A binder for this site on the DUF4391 domain-containing protein from Actinomycetota faces a mixed surface. Nonpolar side chains, which gain from burial, lie among charged and polar groups that need partners once water is displaced.

Target sequence: MMLGLPSTTEVDRRLPKEAFYGNLKLNRKTKGQFVSQVERIVIANSIKTTTANVLDGENVHEILIMEIASKGEPVSDAVLLAIEQANQHSMVFVCKEGEAQRLVIHRQGTHSAPSLEKLVMRGPTLDDVWDSFCAQIVFGTMDGSDVDTRINQTKRRTDLEAEIEKLDAACRTTEQINRKNELFAQLKAKKLELRSIDDSGRGN

Starting design, an 82-residue helical minibinder: MKEYLRALIRALERLRAQFGPSDAAIILVINLIINMARQMIERMEESDGDSEEERERRRRQFRYIREGLQALRELLEDRANQ

The two are predicted to dock like this:
Amino acid sequence: MMLGLPSTTEVDRRLPKEAFYGNLKLNRKTKGQFVSQVERIVIANSIKTTTANVLDGENVHEILIMEIASKGEPVSDAVLLAIEQANQHSMVFVCKEGEAQRLVIHRQGTHSAPSLEKLVMRGPTLDDVWDSFCAQIVFGTMDGSDVDTRINQTKRRTDLEAEIEKLDAACRTTEQINRKNELFAQLKAKKLELRSIDDSGRGN
Amino acid sequence: MKEYLRALIRALERLRAQFGPSDAAIILVINLIINMARQMIERMEESDGDSEEERERRRRQFRYIREGLQALRELLEDRANQ
Repeated sequence: MMLGLPSTTEVDRRLPKEAFYGNLKLNRKTKGQFVSQVERIVIANSIKTTTANVLDGENVHEILIMEIASKGEPVSDAVLLAIEQANQHSMVFVCKEGEAQRLVIHRQGTHSAPSLEKLVMRGPTLDDVWDSFCAQIVFGTMDGSDVDTRINQTKRRTDLEAEIEKLDAACRTTEQINRKNELFAQLKAKKLELRSIDDSGRGN
Repeated sequence: MKEYLRALIRALERLRAQFGPSDAAIILVINLIINMARQMIERMEESDGDSEEERERRRRQFRYIREGLQALRELLEDRANQ
């Protein structure tokens, strides 16, 4: 699937997957995952100034769309990270896992989205296009502004929700009054921080 | 065999120097081939290499290098047409 990208960006060149898992300082588990999970690795698209109507970026000079066909099992993130490590480049992985397809990027952690019909190239430069691709995969929106800040806030929100849930459970089961009061104070502080994050997000 | 692999590595290193950050796909493939060739040399220096298993492994590794070189050639052709 072309993700609606310009045909001038198409490369469609298969890489020998054995080069990746034969290459390296990969631990035994990750090598096993390559062997068992990956059928094919393809450079599907190359997006740069010579393949698309886009200006060069200050940091991003080429975006690669990497198609990873599985042997039917989900492709582990360790495998995708190993492929990305070989080049340290802006890569969007398209993982084809049976009938399912998902997109994966690594930016402030690992993010995936279910099948998208299109990745829209938005912005004048490759930096802008990459930020927008990341926002499309992480947030479902073409707005790539402040994407790193937005990702970090989402992570903090998730962490706070888990901490609040844990503290709430501890408060319910703790019988000593002094300890219960300490837990409740922590719970209240975490809830206030969560509200602060929610209020900042509304300014988008 | 080792001499061929060393010559290949030197040629690929020289070729790689001609590319920059807008050629990351080409650089990726070059680096993969170099790494496979280095690993073959290392195994040859470590092993006397007479077992059937070792001979079969070398045949597979050389096939993978050839496949990598074909992928590289195709990427270079694509670049030339851009």

All structures and binding changes here are computed predictions, not laboratory measurements. Each mutant is built from and compared with the best design so far, called the reference, and mutated positions are always the binder's.

## Positions 25, 39 and 75

The mutant with A to W at position 25, Q to T at position 39 and L to M at position 75 is predicted to associate less readily than the reference. W25 reaches target I43, but T39 gives up a hydrogen bond to the target's G22 backbone, and binder Q82 loses one to target T50. These losses may outweigh the added packing.

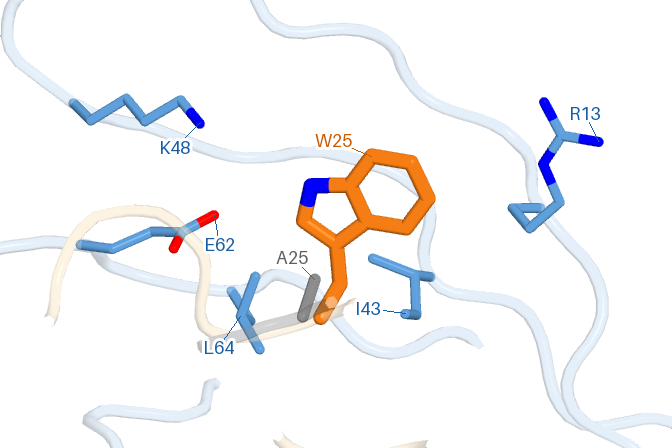
A to W at position 25 (old side chain gray, new orange), with target I43, E62 and L64 in blue. Each close-up shows one of several predicted models, with close polar atoms joined by dashes; the text counts only contacts that most of the models share.

## Positions 32, 64 and 74

With L to F at position 32, Y to I at position 64 and E to D at position 74, predicted binding stays about level. F32 and I64 both gain target P16, while contacts with target F20 and A86 and a salt bridge to target R13 disappear. Gains and losses may cancel, and the reference stands.

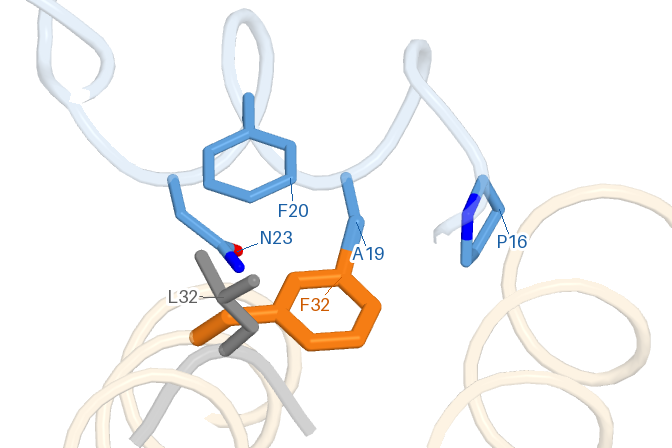
L to F at position 32, with target P16, A19 and F20.

## Positions 32, 75 and 78

With L to K at position 32, L to A at position 75 and D to E at position 78, the modelled interaction loses much of its strength. No reliable pose emerges. One possible cause is the charge placed where binder L32 covered the nonpolar target residues A19 and F20.

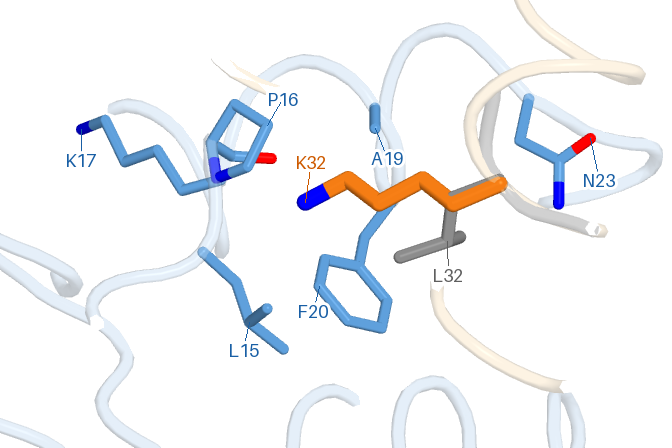
L to K at position 32, overlaid on the reference pose, with target A19 and F20.

## Positions 35, 74 and 75

Combining N to Q at position 35, E to D at position 74 and L to Y at position 75 produces weaker predicted binding. Binder E74 and L75 both lay against target R13, but the mutant's placement is too uncertain to show what replaces those contacts.

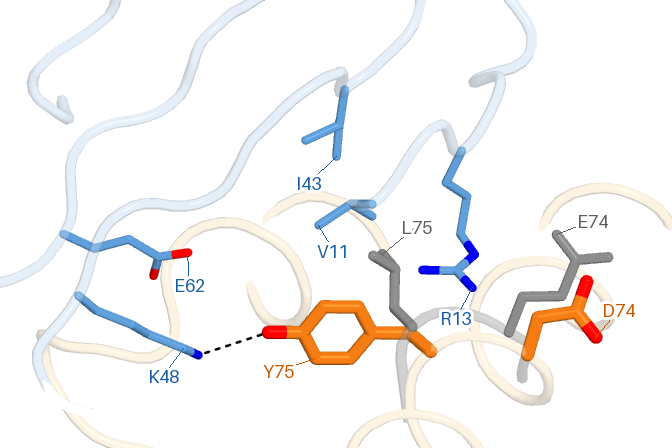
L to Y at position 75 and E to D at position 74, with target V11 and R13.

## Position 82

The mutant with Q to E at position 82 is expected to associate about as readily as the reference. The glutamate keeps the hydrogen bond to target T50 and adds a salt bridge to target K48. An exposed ion pair at the chain end may be worth little, and the mutation is not kept.

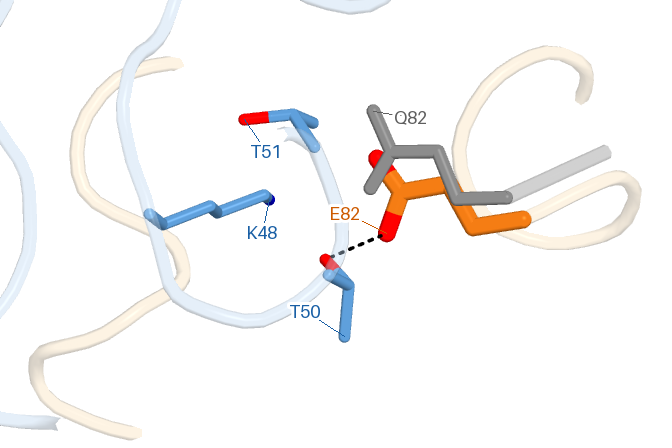
Q to E at position 82, with target K48, T50 and T51.

## Positions 25, 64 and 71

With A to F at position 25, Y to K at position 64 and A to D at position 71, computed binding falls. Both alanines only grazed the target, while Y64 rested on target E18. Without a dependable pose, the cause is unresolved.

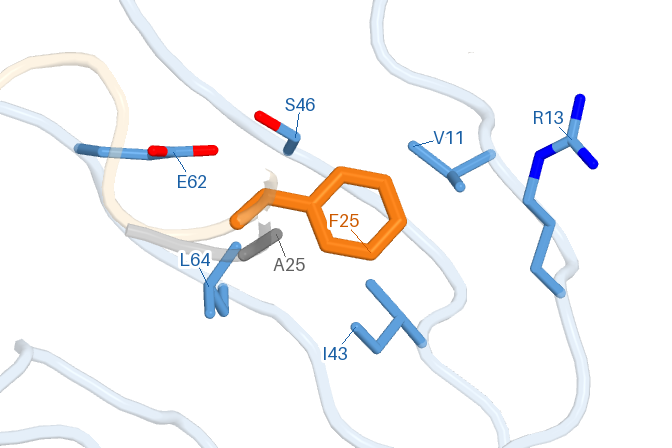
A to F at position 25, with target I43, E62 and L64.

## Positions 25, 68 and 78

With A to R at position 25, G to K at position 68 and D to W at position 78, the predicted interaction weakens greatly. The binder cannot be placed with confidence. Long, charged side chains may fit poorly where binder A25 bordered target I43 and L64, and G68 bordered target P16.

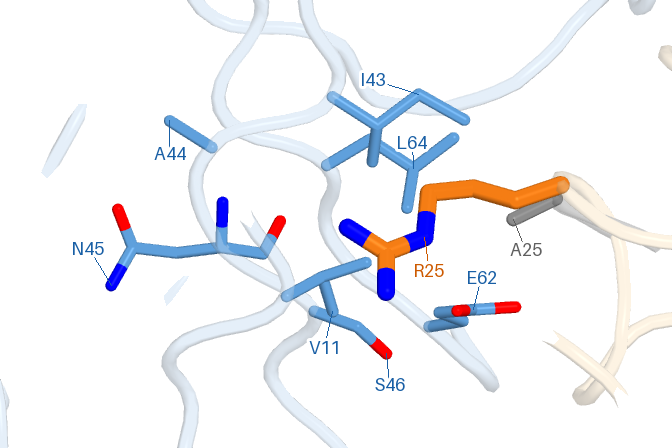
A to R at position 25, overlaid on the reference pose, with target I43, E62 and L64.

## Position 78

D to M at position 78 produces tighter predicted binding. This third-helix residue trades a salt bridge with target R13 for packing against target V11, and binder L75 also leaves R13. Covering the valine with a flexible nonpolar chain appears more valuable than the ion pair. This mutant becomes the reference.

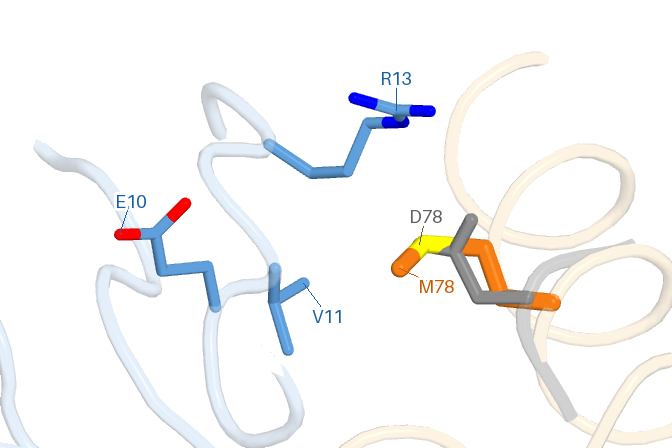
D to M at position 78, with target V11 and R13.

## Position 27

The mutant with I to N at position 27 is predicted to associate about as readily as the reference, which stands. Either side chain only skims target N87, suggesting that this second-helix position contributes little.

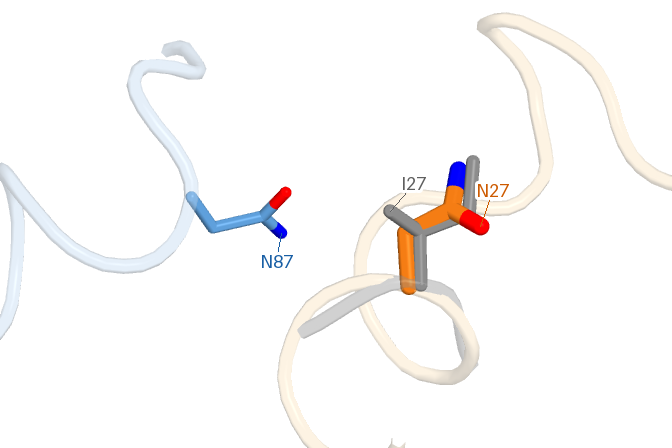
I to N at position 27, with target N87.

## Position 36

With M to W at position 36, modelled binding falls. The methionine, in the second helix, lay on target A19, and the tryptophan extends to target E18 and G22 as well. Binder S22 loses target H61, but packing grows elsewhere, so the contacts do not clearly explain the decline.

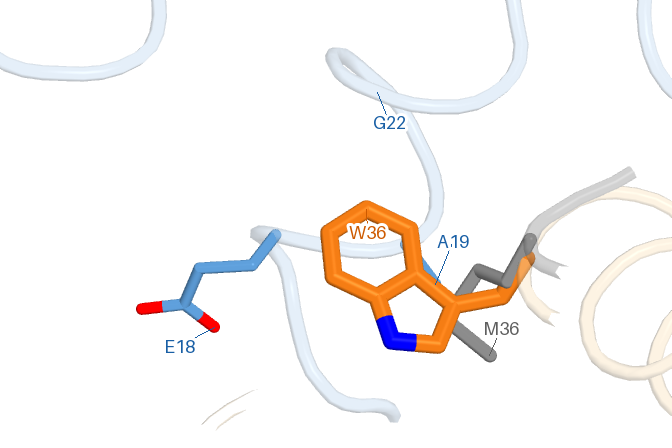
M to W at position 36, with target E18, A19 and G22.

## Position 68

With G to M at position 68, the predicted interaction gains greatly in strength. Glycine scarcely reached target P16 from the third helix, whereas methionine covers both P16 and A19. Binder A25, V29 and Q82 also settle against target I43, L15 and T50, respectively. The methionine probably fills a nonpolar gap, and it joins M78 in the new reference.

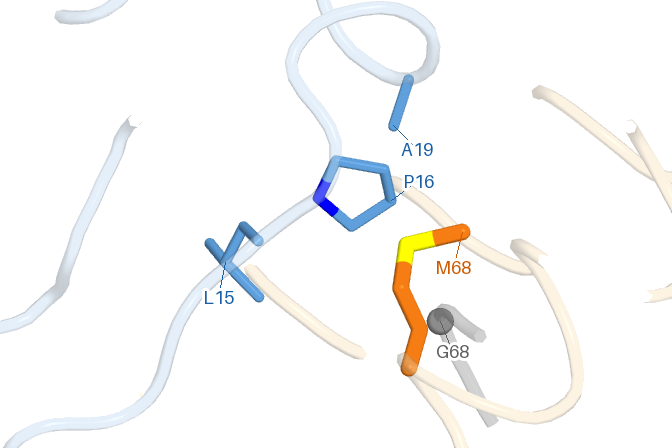
G to M at position 68, with target L15, P16 and A19.

## Position 18

Q to R at position 18 leaves predicted binding essentially unaltered and is not kept. Neither residue makes a lasting target contact from the first helix, which likely explains the indifference.

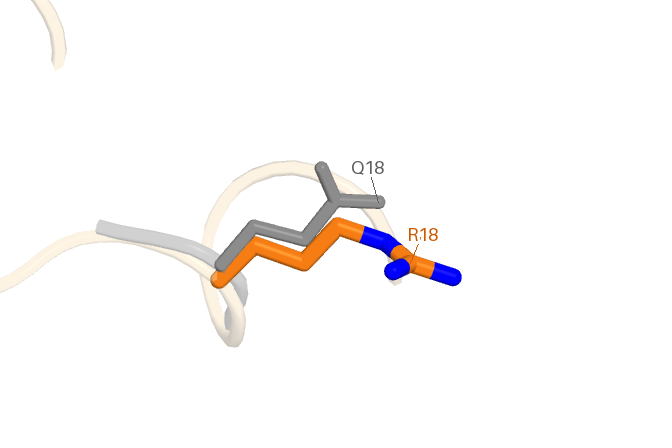
Q to R at position 18, with no target residue close enough to draw.

## Position 82 again

The mutant with Q to L at position 82 is predicted to associate less readily than the reference. Leucine still touches target T50 but loses the hydrogen bond to it and the contact with target T51. This threonine pair seems to prefer a polar partner.

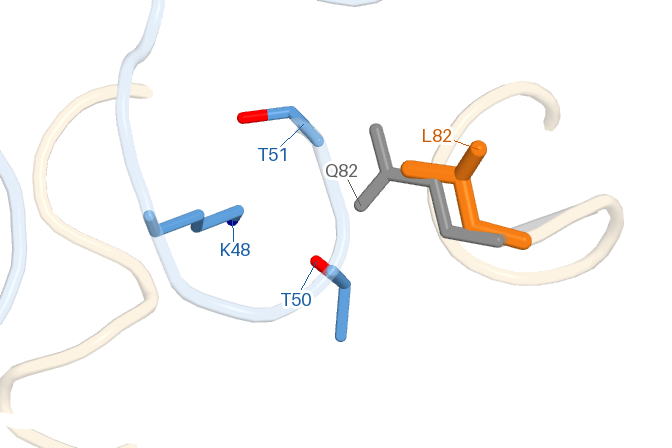
Q to L at position 82, with target K48, T50 and T51.

## Positions 21, 68 and 74

With P to H at position 21, M to D at position 68 and E to I at position 74, computed binding falls sharply. H21 retains target H61, but D68 loses target A19 and puts a charge against target P16, while I74 cannot form the salt bridge to target R13. Either of the last two mutations could be costly, though neither is isolated.

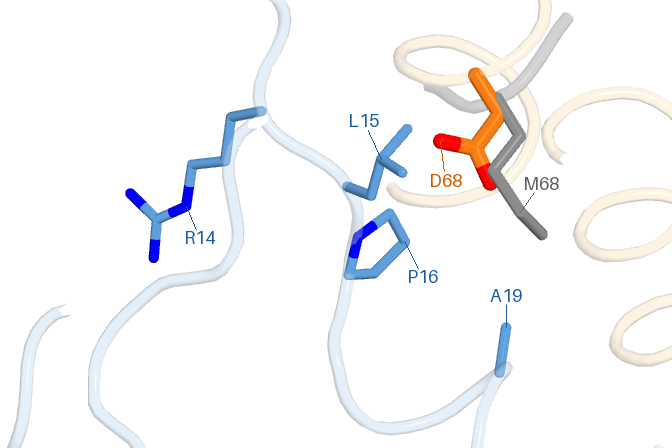
M to D at position 68, with target P16 and A19.

## Positions 22, 28 and 35

With S to A at position 22, L to V at position 28 and N to D at position 35, the modelled interaction loses a great deal of strength. V28 still meets target N87, but A22 loses target H61, D35 loses target N23, and the backbone of binder A24 no longer hydrogen-bonds to N87. The damage may be cumulative.

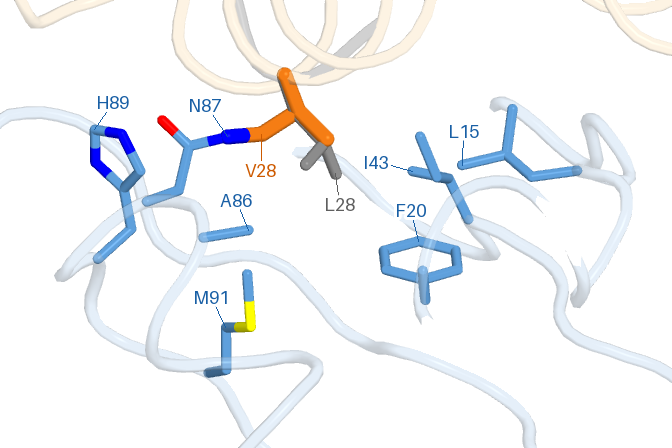
L to V at position 28, with target F20, A86 and N87.

## Positions 71, 74 and 82

Together, A to V at position 71, E to D at position 74 and Q to E at position 82 produce tighter predicted binding. V71 presses against target R13 and L15, which alanine only brushed. D74 preserves the salt bridge to R13, and E82 adds one to target K48. Because E82 alone was neutral in an earlier background, V71 is a plausible contributor, but the credit cannot be assigned. All three are kept.

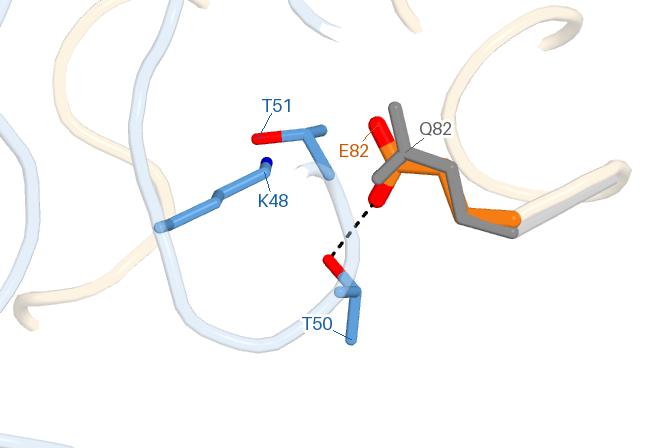
Q to E at position 82, with target K48, T50 and T51.

## The resulting design

The last mutant is the best overall. It carries M68, V71, D74, M78 and E82, has a confidently modelled interface, and is predicted to bind far better than the starting design.

Final sequence: MKEYLRALIRALERLRAQFGPSDAAIILVINLIINMARQMIERMEESDGDSEEERERRRRQFRYIREMLQVLRDLLEMRANE

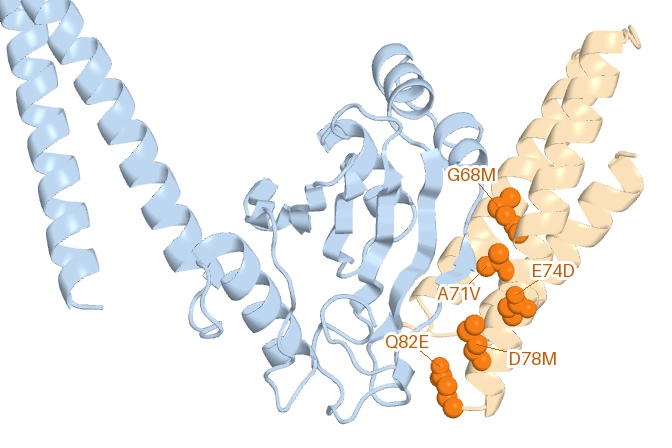
The final complex, with the target pale blue, the binder pale orange and side chains that differ from the start as orange spheres.

The predictions favor nonpolar side chains along the binder's third helix: methionine at 68 over target P16 and A19, methionine at 78 on target V11 and, less certainly, valine at 71 by target L15. They also favor a hydrogen-bonding residue at 82 for target T50, and every reference keeps an acid at 74 for target R13. The rest of the interface uses original residues. The binder backbone at 22 to 24 bonds to target K48 and E62, while binder A25, L28, L32 and M36 supply nonpolar packing, and N35 and Q39 meet target N23 and G22.

The predictions disfavor tryptophan at 36 and leucine at 82. On the weaker evidence of combined mutations, they also argue against large residues at 25 and charges at 32, 35, 68 or 71.